# Mutations in a minibinder against Hypoxic response protein 1

The target is Hypoxic response protein 1 from Gimesia.

Target sequence, possibly a single domain of the protein: MTVGRICTRETDLVDADESVQVAAERMNARNVGTLIVLDQESHPVGLITDRDLALRIVGKGRDPIQTLVGEIMTQFPYHVSEETPIETALSKMRSGGFRRLPVVDADEKLVGVLSLDDILELLCSEFTEIGNLIRKESPRSLAHP

Starting binder sequence: QYDPRDPSSPAYVAYQLARGRGPGALQDEFLEANAHLPPGEASRIFLEALRAYFEERKRRKAQ

Predicted structure:
């Protein structure tokens, strides 16, 4: 099972020269907590989260209109390729404390985002299919109320 | 996909990138123009248009 098979192909972007205020408004409008910054080659070069805004702007008393995304974003975030095994991606999330990783193709261009929610969705779907199989194959053993 | 003047078209994305527009602000415009599509579909189409543009630009520079 590889990252490319389960990652979210929907990505939400922000430019480094956009204000933190714009970033916050975009997060709110799209109901997301993470935006990715790309360079002119579509490589993920930055990542900014709602936690970053809370800690680095509100917590520091900075003006969100005058502060640019590029000033406070996490630069050069860890990322994984579409071909990365899920277990390897989980290990990166655990060791780095990341809930999301940008997913790139062979040319390092952004193709999606892998979240812990994507992995949980896969596990829930697998458990549901196994449960359905067990009920069909052993109806009497499962049907005892 | 066919009209570089139509903000809902992937051709518009390539045109605006060539003019130096940032992909973050451009994505907002593209998603708005494609509000009739599911948000995941519009985002996927946008990202594919981004990749296609930079792949083509890379080929030209490699000559």
């Amino acid at each position: 099972m590889t990252v490319g098979r389960i990652c979210t192909r929907e990505t939400d972007l922000v430019d480094a020269d956009e204000s933190v205020q714009v970033a916050a408004e975009r997060m709110n409008a799209r109901n997301v907590g993470t935006l990715i910054v790309l360079d002119q080659e579509s490589h993920p070069v930055g990542l900014i989260t709602d936690r970053d805004l809370a800690l680095r702007i509100v917590g520091k008393g900075r003006d969100p209109i005058q502060t640019l995304v590029g000033e406070i974003m996490t630069q050069f975030p860890y990322h994984v390729s579409e071909e990365t095994p899920i277990e390897t991606a989980l290990s990166k999330m655990r060791s780095g404390g990341f809930r999301r990783l940008p997913v790139v193709d062979a040319d390092e261009k952004l193709v999606g985002v892998l979240s812990l929610d994507d992995i949980l969705e896969l596990l829930c779907s697998e458990f549901t299919e196994i449960g359905n199989l067990i009920r069909k194959e052993s109806p009497r053993s499962l049907a005892h109320p | 996909q066919y009209d570089p003047r139509d903000p809902s078209s992937p051709a518009y994305v390539a045109y605006q990138l060539a003019r130096g527009r940032g992909p973050g602000a451009l994505q907002d415009e593209f998603l708005e123009a494609n509000a009739h599509l599911p948000p995941g579909e519009a985002s996927r189409i946008f990202l594919e248009a981004l990749r296609a543009y930079f792949e083509e630009r890379k080929r030209r520079k490699a000559q």

All structures and effects on binding described here are computed predictions, not laboratory measurements.

## Arg57Lys

Arg57, in binder helix 3, forms a salt bridge with target Glu41. Replacing it with lysine is predicted to be tolerated, with no clear gain, and the starting design remains the parent. Lys57 keeps the positive charge but makes no consistent contact with the target, which suggests that this salt bridge contributes little.

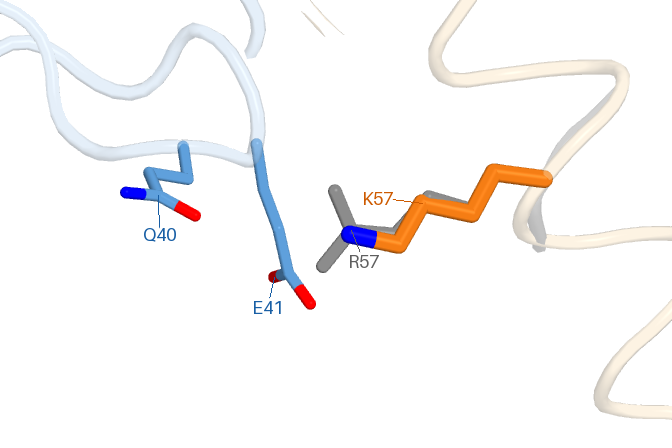
Arg57Lys beside target Gln40 and Glu41, with the old side chain in gray, the new one in orange and target residues in blue. The close-ups each come from a single predicted structure, whose polar contacts are dashed; a bond that most other predictions lack is treated as absent in the text.

## Ala25Arg and Ser43Ala

Ala25, in binder helix 2, hydrogen-bonds through its backbone to target Asp15, while Ser43 in helix 3 rests against target Glu10. Mutating them to arginine and alanine, respectively, is predicted to improve binding, and this variant becomes the parent.

Arg25 keeps the backbone bond, adds salt bridges to target Asp15 and Asp17, hydrogen-bonds to the Asp17 backbone and touches Glu18. Ala43 still meets Glu10. Elsewhere, binder Gln27 and Leu50 gain contact with target Asp12 and Ser42, and binder Arg51 comes near the like-charged target Arg9. Arginine complements an acidic loop and alanine generally favors a helix, but the effects of the two mutations cannot be separated.

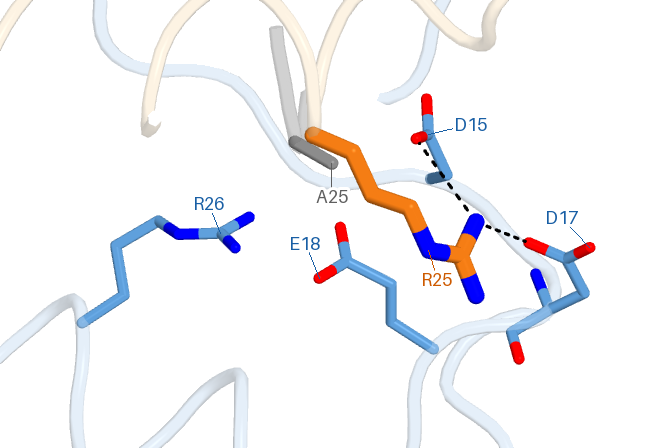
Ala25Arg with target Asp15, Asp17, Glu18 and Arg26.

## Gly24His and Arg25His

Histidines replace Gly24 and Arg25 in binder helix 2. In the parent, the backbone of each bonds to target Asp15, and the arginine also engages Asp17 and Glu18. The variant is a far poorer predicted binder and is discarded. It cannot be placed reliably on the target, so its contacts are unknown. A ring at position 24 may keep the backbone away from Asp15, although either mutation could be responsible.

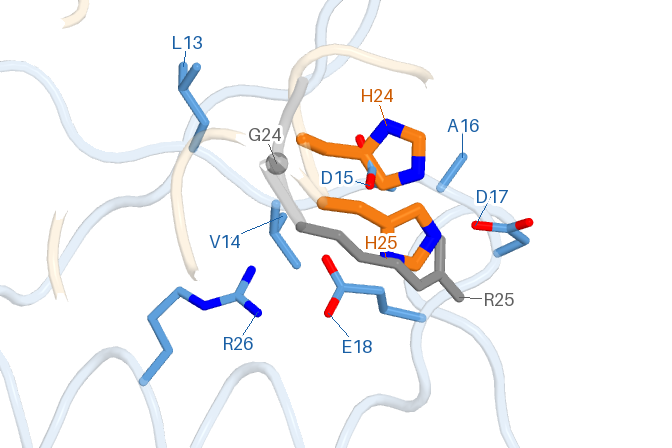
Gly24His and Arg25His overlaid on the parent's pose, with target Leu13 through Glu18 and Arg26.

## Gly24Ala and Leu31Phe

This variant adds a methyl group at binder Gly24, whose backbone bonds to target Asp15, and an aromatic ring at Leu31, which lies against target Arg30 farther along helix 2. The pair is predicted to impair binding severely, and the parent is retained. No dependable bound arrangement emerges. Even alanine may be too large beside Asp15, but the phenylalanine could also account for the loss.

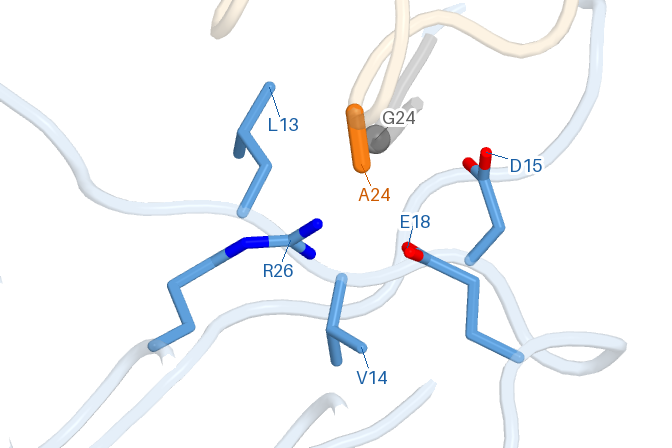
Gly24Ala with target Leu13, Val14, Asp15, Glu18 and Arg26.

## Phe54Arg

Phe54, in binder helix 3, lies across target Gln40, Glu41, Ser42 and Lys109. Arginine here is predicted to be damaging and is not kept. Arg54 hydrogen-bonds to the Gln40 backbone and still touches Glu41 and Lys109, but leaves Ser42, while binder Glu55 comes near the like-charged target Asp105. A flexible, charged side chain probably covers these loops less well than a phenyl ring does.

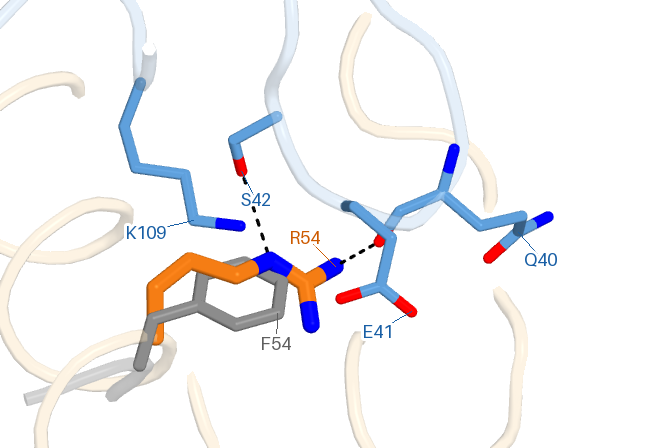
Phe54Arg with target Gln40, Glu41, Ser42 and Lys109.

## Phe54Tyr

Tyrosine adds a hydroxyl to the same binder ring, which in the parent contacts target Gln40 through Ser42 and Lys109. The result is a poorer predicted binder, so Phe54 stays. Tyr54 holds on to Gln40, Glu41 and Ser42 but loses Lys109, and binder Leu50 parts from Ser42. New contacts from binder Gln27 to target Arg30 and from binder Arg57 to the Gln40 backbone apparently do not compensate. Together with Phe54Arg, this suggests a preference for a nonpolar ring.

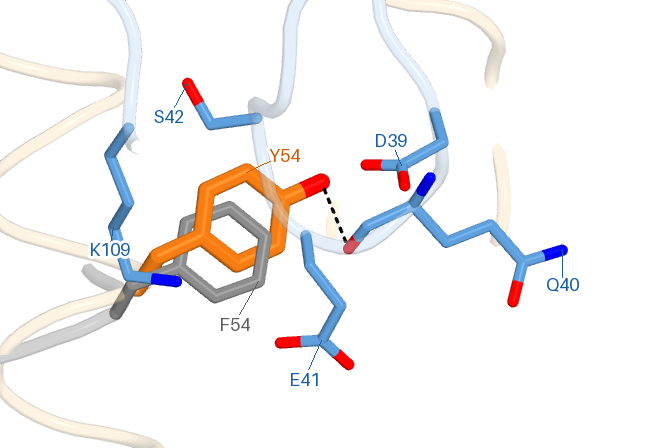
Phe54Tyr with target Asp39 through Ser42 and Lys109.

## Arg44Asp

Arg44, in binder helix 3, leans on target Arg9 and Glu10. Reversing its charge with aspartate leaves predicted binding about the same, and the parent is unchanged. Asp44 only grazes Arg9. Binder Arg51 gains a hydrogen bond to the backbone of target Leu110, while binder Gln27 and Phe54 lose contact with target Asp12 and Gln40, respectively. Neither length nor positive charge seems important at position 44.

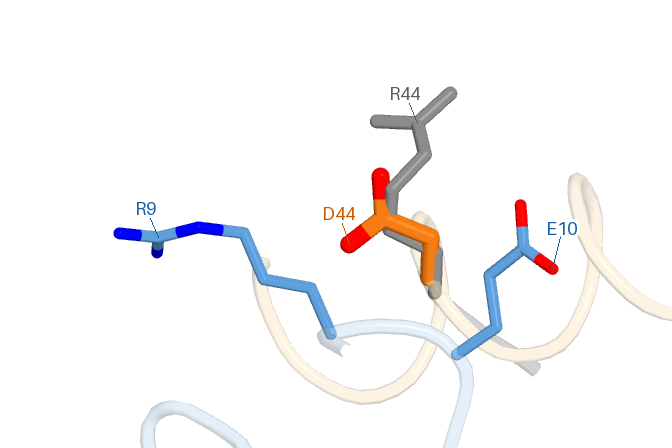
Arg44Asp with target Arg9 and Glu10.

## Gly24Asn and Gln27Ser

Both mutations fall in binder helix 2, where the Gly24 backbone bonds to target Asp15. Gln27 hydrogen-bonds to the backbone of target Thr11 and Leu13 and to target Arg30, and lies against Asp12 and Leu13. The combination is predicted to be highly damaging and is dropped. The variant has no well-defined position on the target. Serine is probably too short to reproduce the glutamine's bonds, and asparagine may crowd Asp15, but neither effect is isolated.

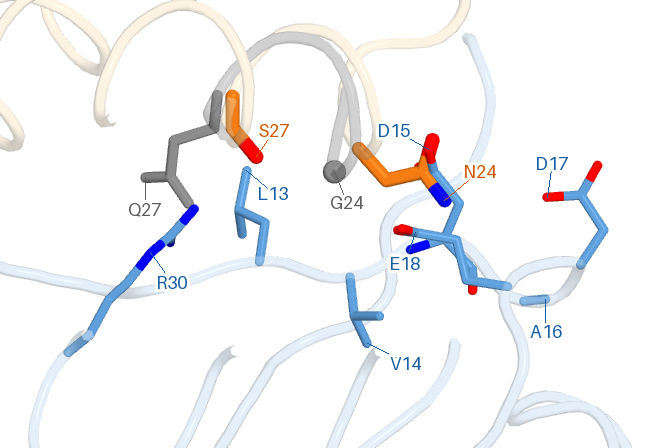
Gly24Asn and Gln27Ser overlaid on the parent's pose, with target Leu13 through Glu18 and Arg30.

## Leu31Tyr

Leu31 in binder helix 2, which contacts target Arg30, is now mutated alone. Tyrosine is predicted to impair binding, and leucine is retained. Tyr31 still meets Arg30, but in helix 3 binder Arg44 loses target Arg9 and Glu10, and binder Arg51 moves away from Arg9. The larger side chain may shift how the binder sits, although the local contacts do not explain the loss.

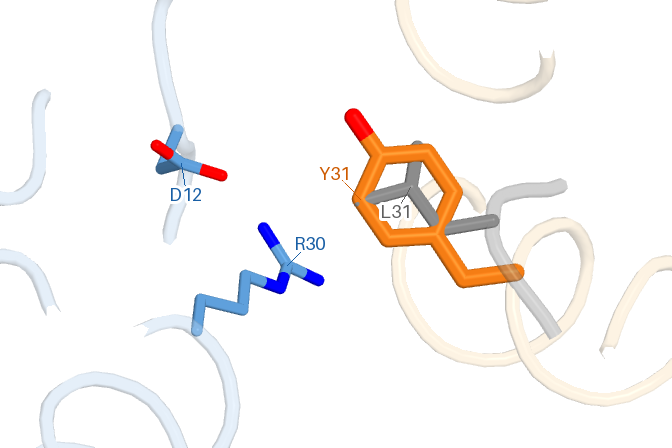
Leu31Tyr with target Asp12 and Arg30.

## Gln27Ala and Lys58Ser

This variant shortens binder Gln27, the helix 2 residue that bonds to target Thr11, Leu13 and Arg30, and binder Lys58, which forms a salt bridge from helix 3 to target Asp107. It is a much poorer predicted binder and is not carried forward. Its placement is too uncertain to assign contacts. Alanine cannot make the glutamine's side-chain hydrogen bonds, a plausible cause that also fits the Gln27Ser variant, but removing the lysine's charge may contribute.

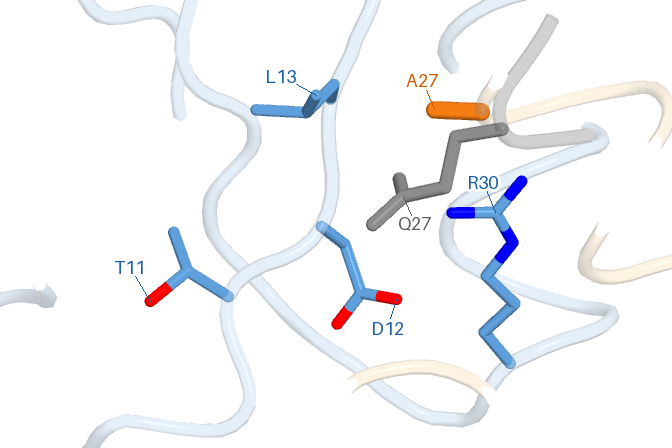
Gln27Ala overlaid on the parent's pose, with target Thr11, Asp12, Leu13 and Arg30.

## Pro23Ile and Arg51Glu

Pro23, at the start of binder helix 2, touches target Leu38. Arg51 in helix 3 rests on target Val111, near the like-charged Arg9. Substituting isoleucine and glutamate is predicted to impair binding greatly, so the parent stands. No reliable complex is obtained. Glutamate might relieve repulsion from Arg9, but it would also lie near acidic target residues such as Asp105, and losing proline may alter the start of the helix. Either could explain the result.

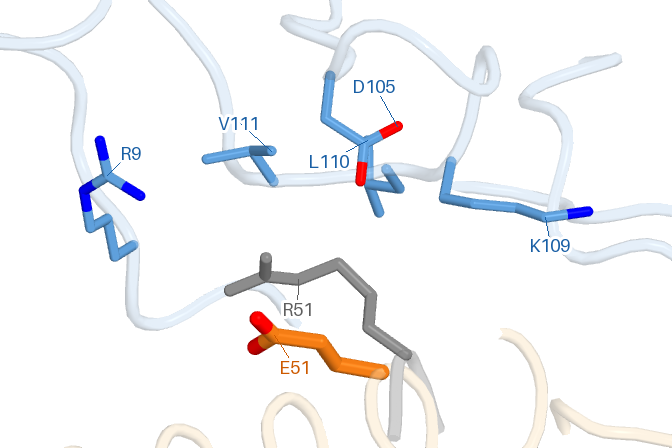
Arg51Glu overlaid on the parent's pose, with target Arg9, Asp105, Lys109, Leu110 and Val111.

## Leu47Ile

Leu47, in binder helix 3, contacts target Leu110. Its isomer isoleucine is predicted to be advantageous, and the variant becomes the new parent. Ile47 sits against target Thr11 and Leu13, and binder Arg51 gains a salt bridge to target Glu82. Meanwhile, binder Arg57 approaches the like-charged target Lys109, and binder Gln27, Leu50 and Phe54 lose contact with target Asp12, Ser42 and Gln40, respectively. Branching closer to the backbone may fit the surface around Leu13 better and let helix 3 settle differently.

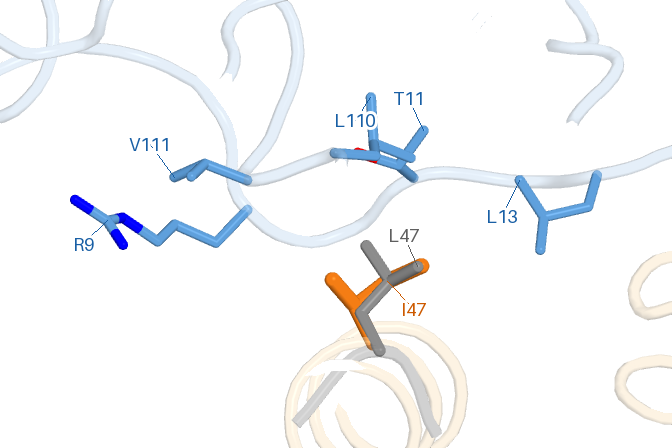
Leu47Ile with target Arg9, Thr11, Leu13, Leu110 and Val111.

## Leu50Tyr

Leu50, one turn along binder helix 3, only brushes target Leu13, Leu38 and Ser42. Enlarging it to tyrosine is predicted to be very damaging, and the mutation is rejected. Tyr50 does press against Leu38 and Ser42, and binder Arg51 bonds to the backbone of target Leu110. However, binder Pro23 loses Leu38, and binder Arg44 loses target Arg9 and Glu10. The ring may act as a wedge, making its own contacts while displacing other parts of the binder.

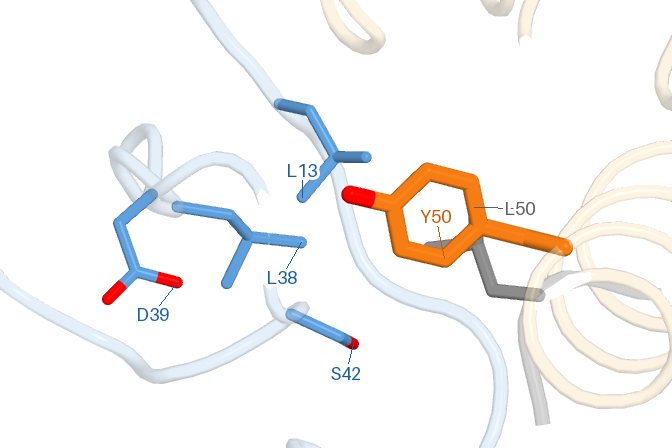
Leu50Tyr with target Leu13, Leu38, Asp39 and Ser42.

## Arg44His

Histidine replaces binder Arg44, the helix 3 residue lying against target Arg9 and Glu10. The mutation is predicted to be neutral and is not adopted. His44 touches the same target residues. As with aspartate, the result suggests that this position accepts quite different side chains.

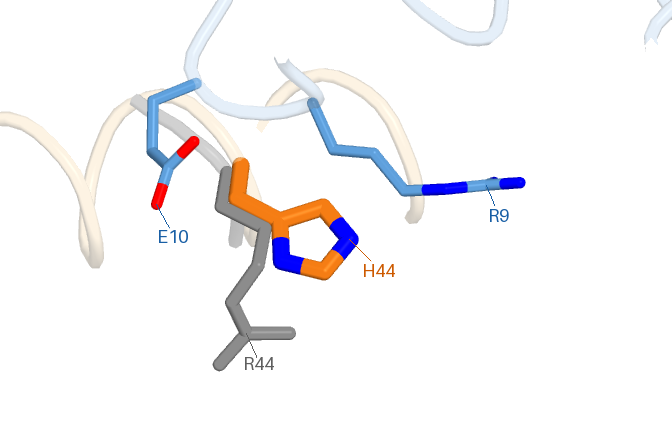
Arg44His with target Arg9 and Glu10.

## Arg25Asn

Arg25 in binder helix 2 forms salt bridges and hydrogen bonds with target Asp15 and Asp17 and touches Glu18. Asparagine is predicted to be tolerated, without a clear benefit, so the parent keeps arginine. Asn25 retains only the backbone bond to Asp15. The salt bridges therefore appear dispensable in this parent, which cautions against crediting them for the earlier gain from Ala25Arg with Ser43Ala.

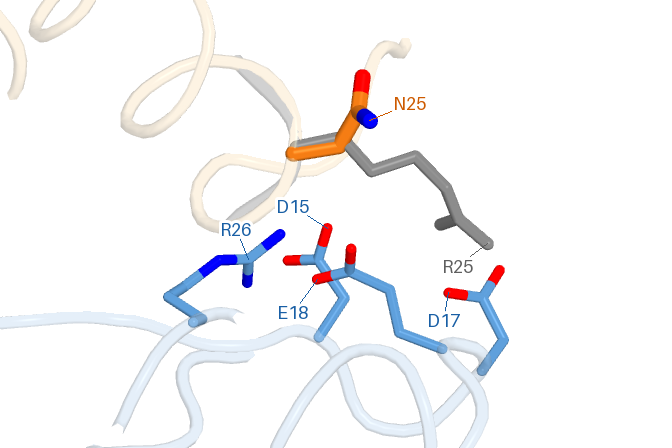
Arg25Asn with target Asp15, Asp17, Glu18 and Arg26.

## Leu17Arg and Leu31His

Leu17 in binder helix 1 makes marginal contact with target Gln40, and Leu31 in helix 2 lies against target Arg30. Changing them to arginine and histidine gives a far poorer predicted binder, which is set aside. How it would sit on the target is unresolved. Histidine may suit position 31 poorly, as tyrosine appears to, or replacing hydrophobic leucines with polar residues may disturb the binder's own packing.

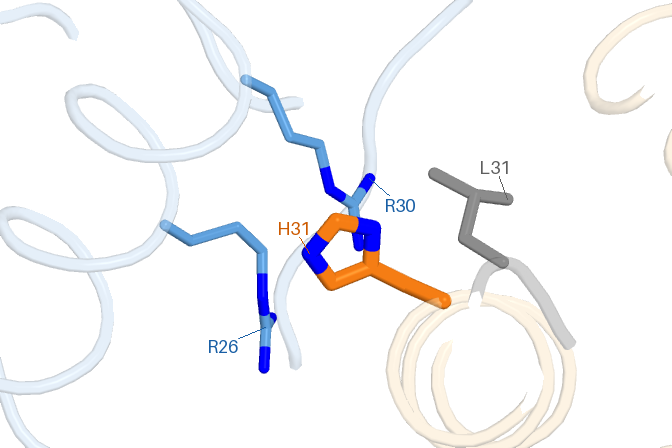
Leu31His overlaid on the parent's pose, with target Arg26 and Arg30.

## Gly22Met

Gly22, in the binder loop before helix 2, scarcely reaches target Asp15 and Gln40. Methionine here is predicted to improve binding and is kept. Met22 lies against target Asp15, Asp39 and Gln40. Its flexible side chain probably fills space that glycine leaves open between these target loops, and it does so without displacing other contacts.

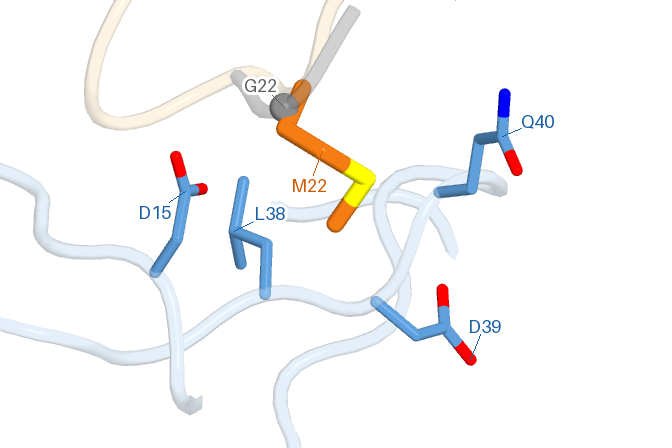
Gly22Met with target Asp15, Leu38, Asp39 and Gln40.

## Gly22Met, Ala25Arg, Ser43Ala and Leu47Ile together

The best design carries these four mutations. It is a far better predicted binder than the starting design, and its interface is modelled with confidence.

Final binder sequence: QYDPRDPSSPAYVAYQLARGRMPGRLQDEFLEANAHLPPGEAARIFIEALRAYFEERKRRKAQ

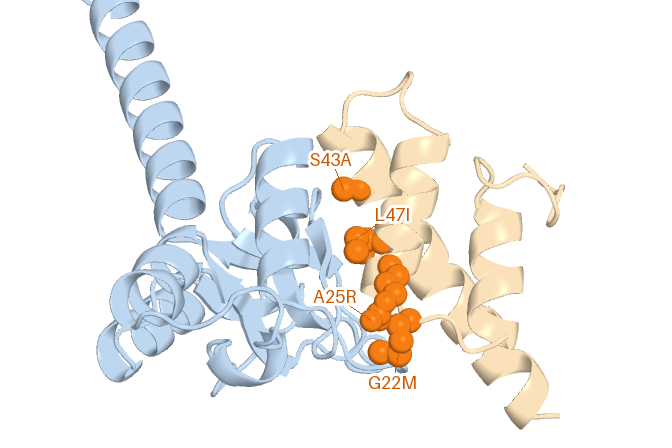
The final complex, with the target in pale blue, the binder in pale orange and the side chains that differ from the start as orange spheres.

On binder helix 2, the predictions favor a close approach to the target segment from Thr11 to Asp15. The backbones of binder Gly24 and Arg25 bond to Asp15, and binder Gln27 bonds to the target backbone and to Arg30. Every variant lacking Gly24 or Gln27 is a far poorer predicted binder, so both are worth preserving, although neither is mutated alone. Binder Asp28, which is never varied, pairs with target Arg26 and Arg30. Leucine is preferred to tyrosine at binder position 31, and methionine to glycine at position 22 in the preceding loop.

On helix 3, the predictions favor nonpolar side chains of particular shapes: isoleucine at 47 against target Thr11, Leu13, Leu110 and Val111, leucine rather than tyrosine at 50, and phenylalanine at 54 against target Glu41, Ser42 and Lys109. Binder Phe46 also covers Leu13, while binder Arg51 pairs with target Glu82 and Asp105 and binder Lys58 with target Asp107, though their individual contributions are untested.

Binder positions 25, 44 and 57 accept the alternatives to arginine tried singly, so a modelled salt bridge or contact is not necessarily an important one. The changes to avoid, according to the predictions, are added bulk at 31 or 50, polar groups at 54 and, with less certainty, any side chain at 24 or a shorter one at 27.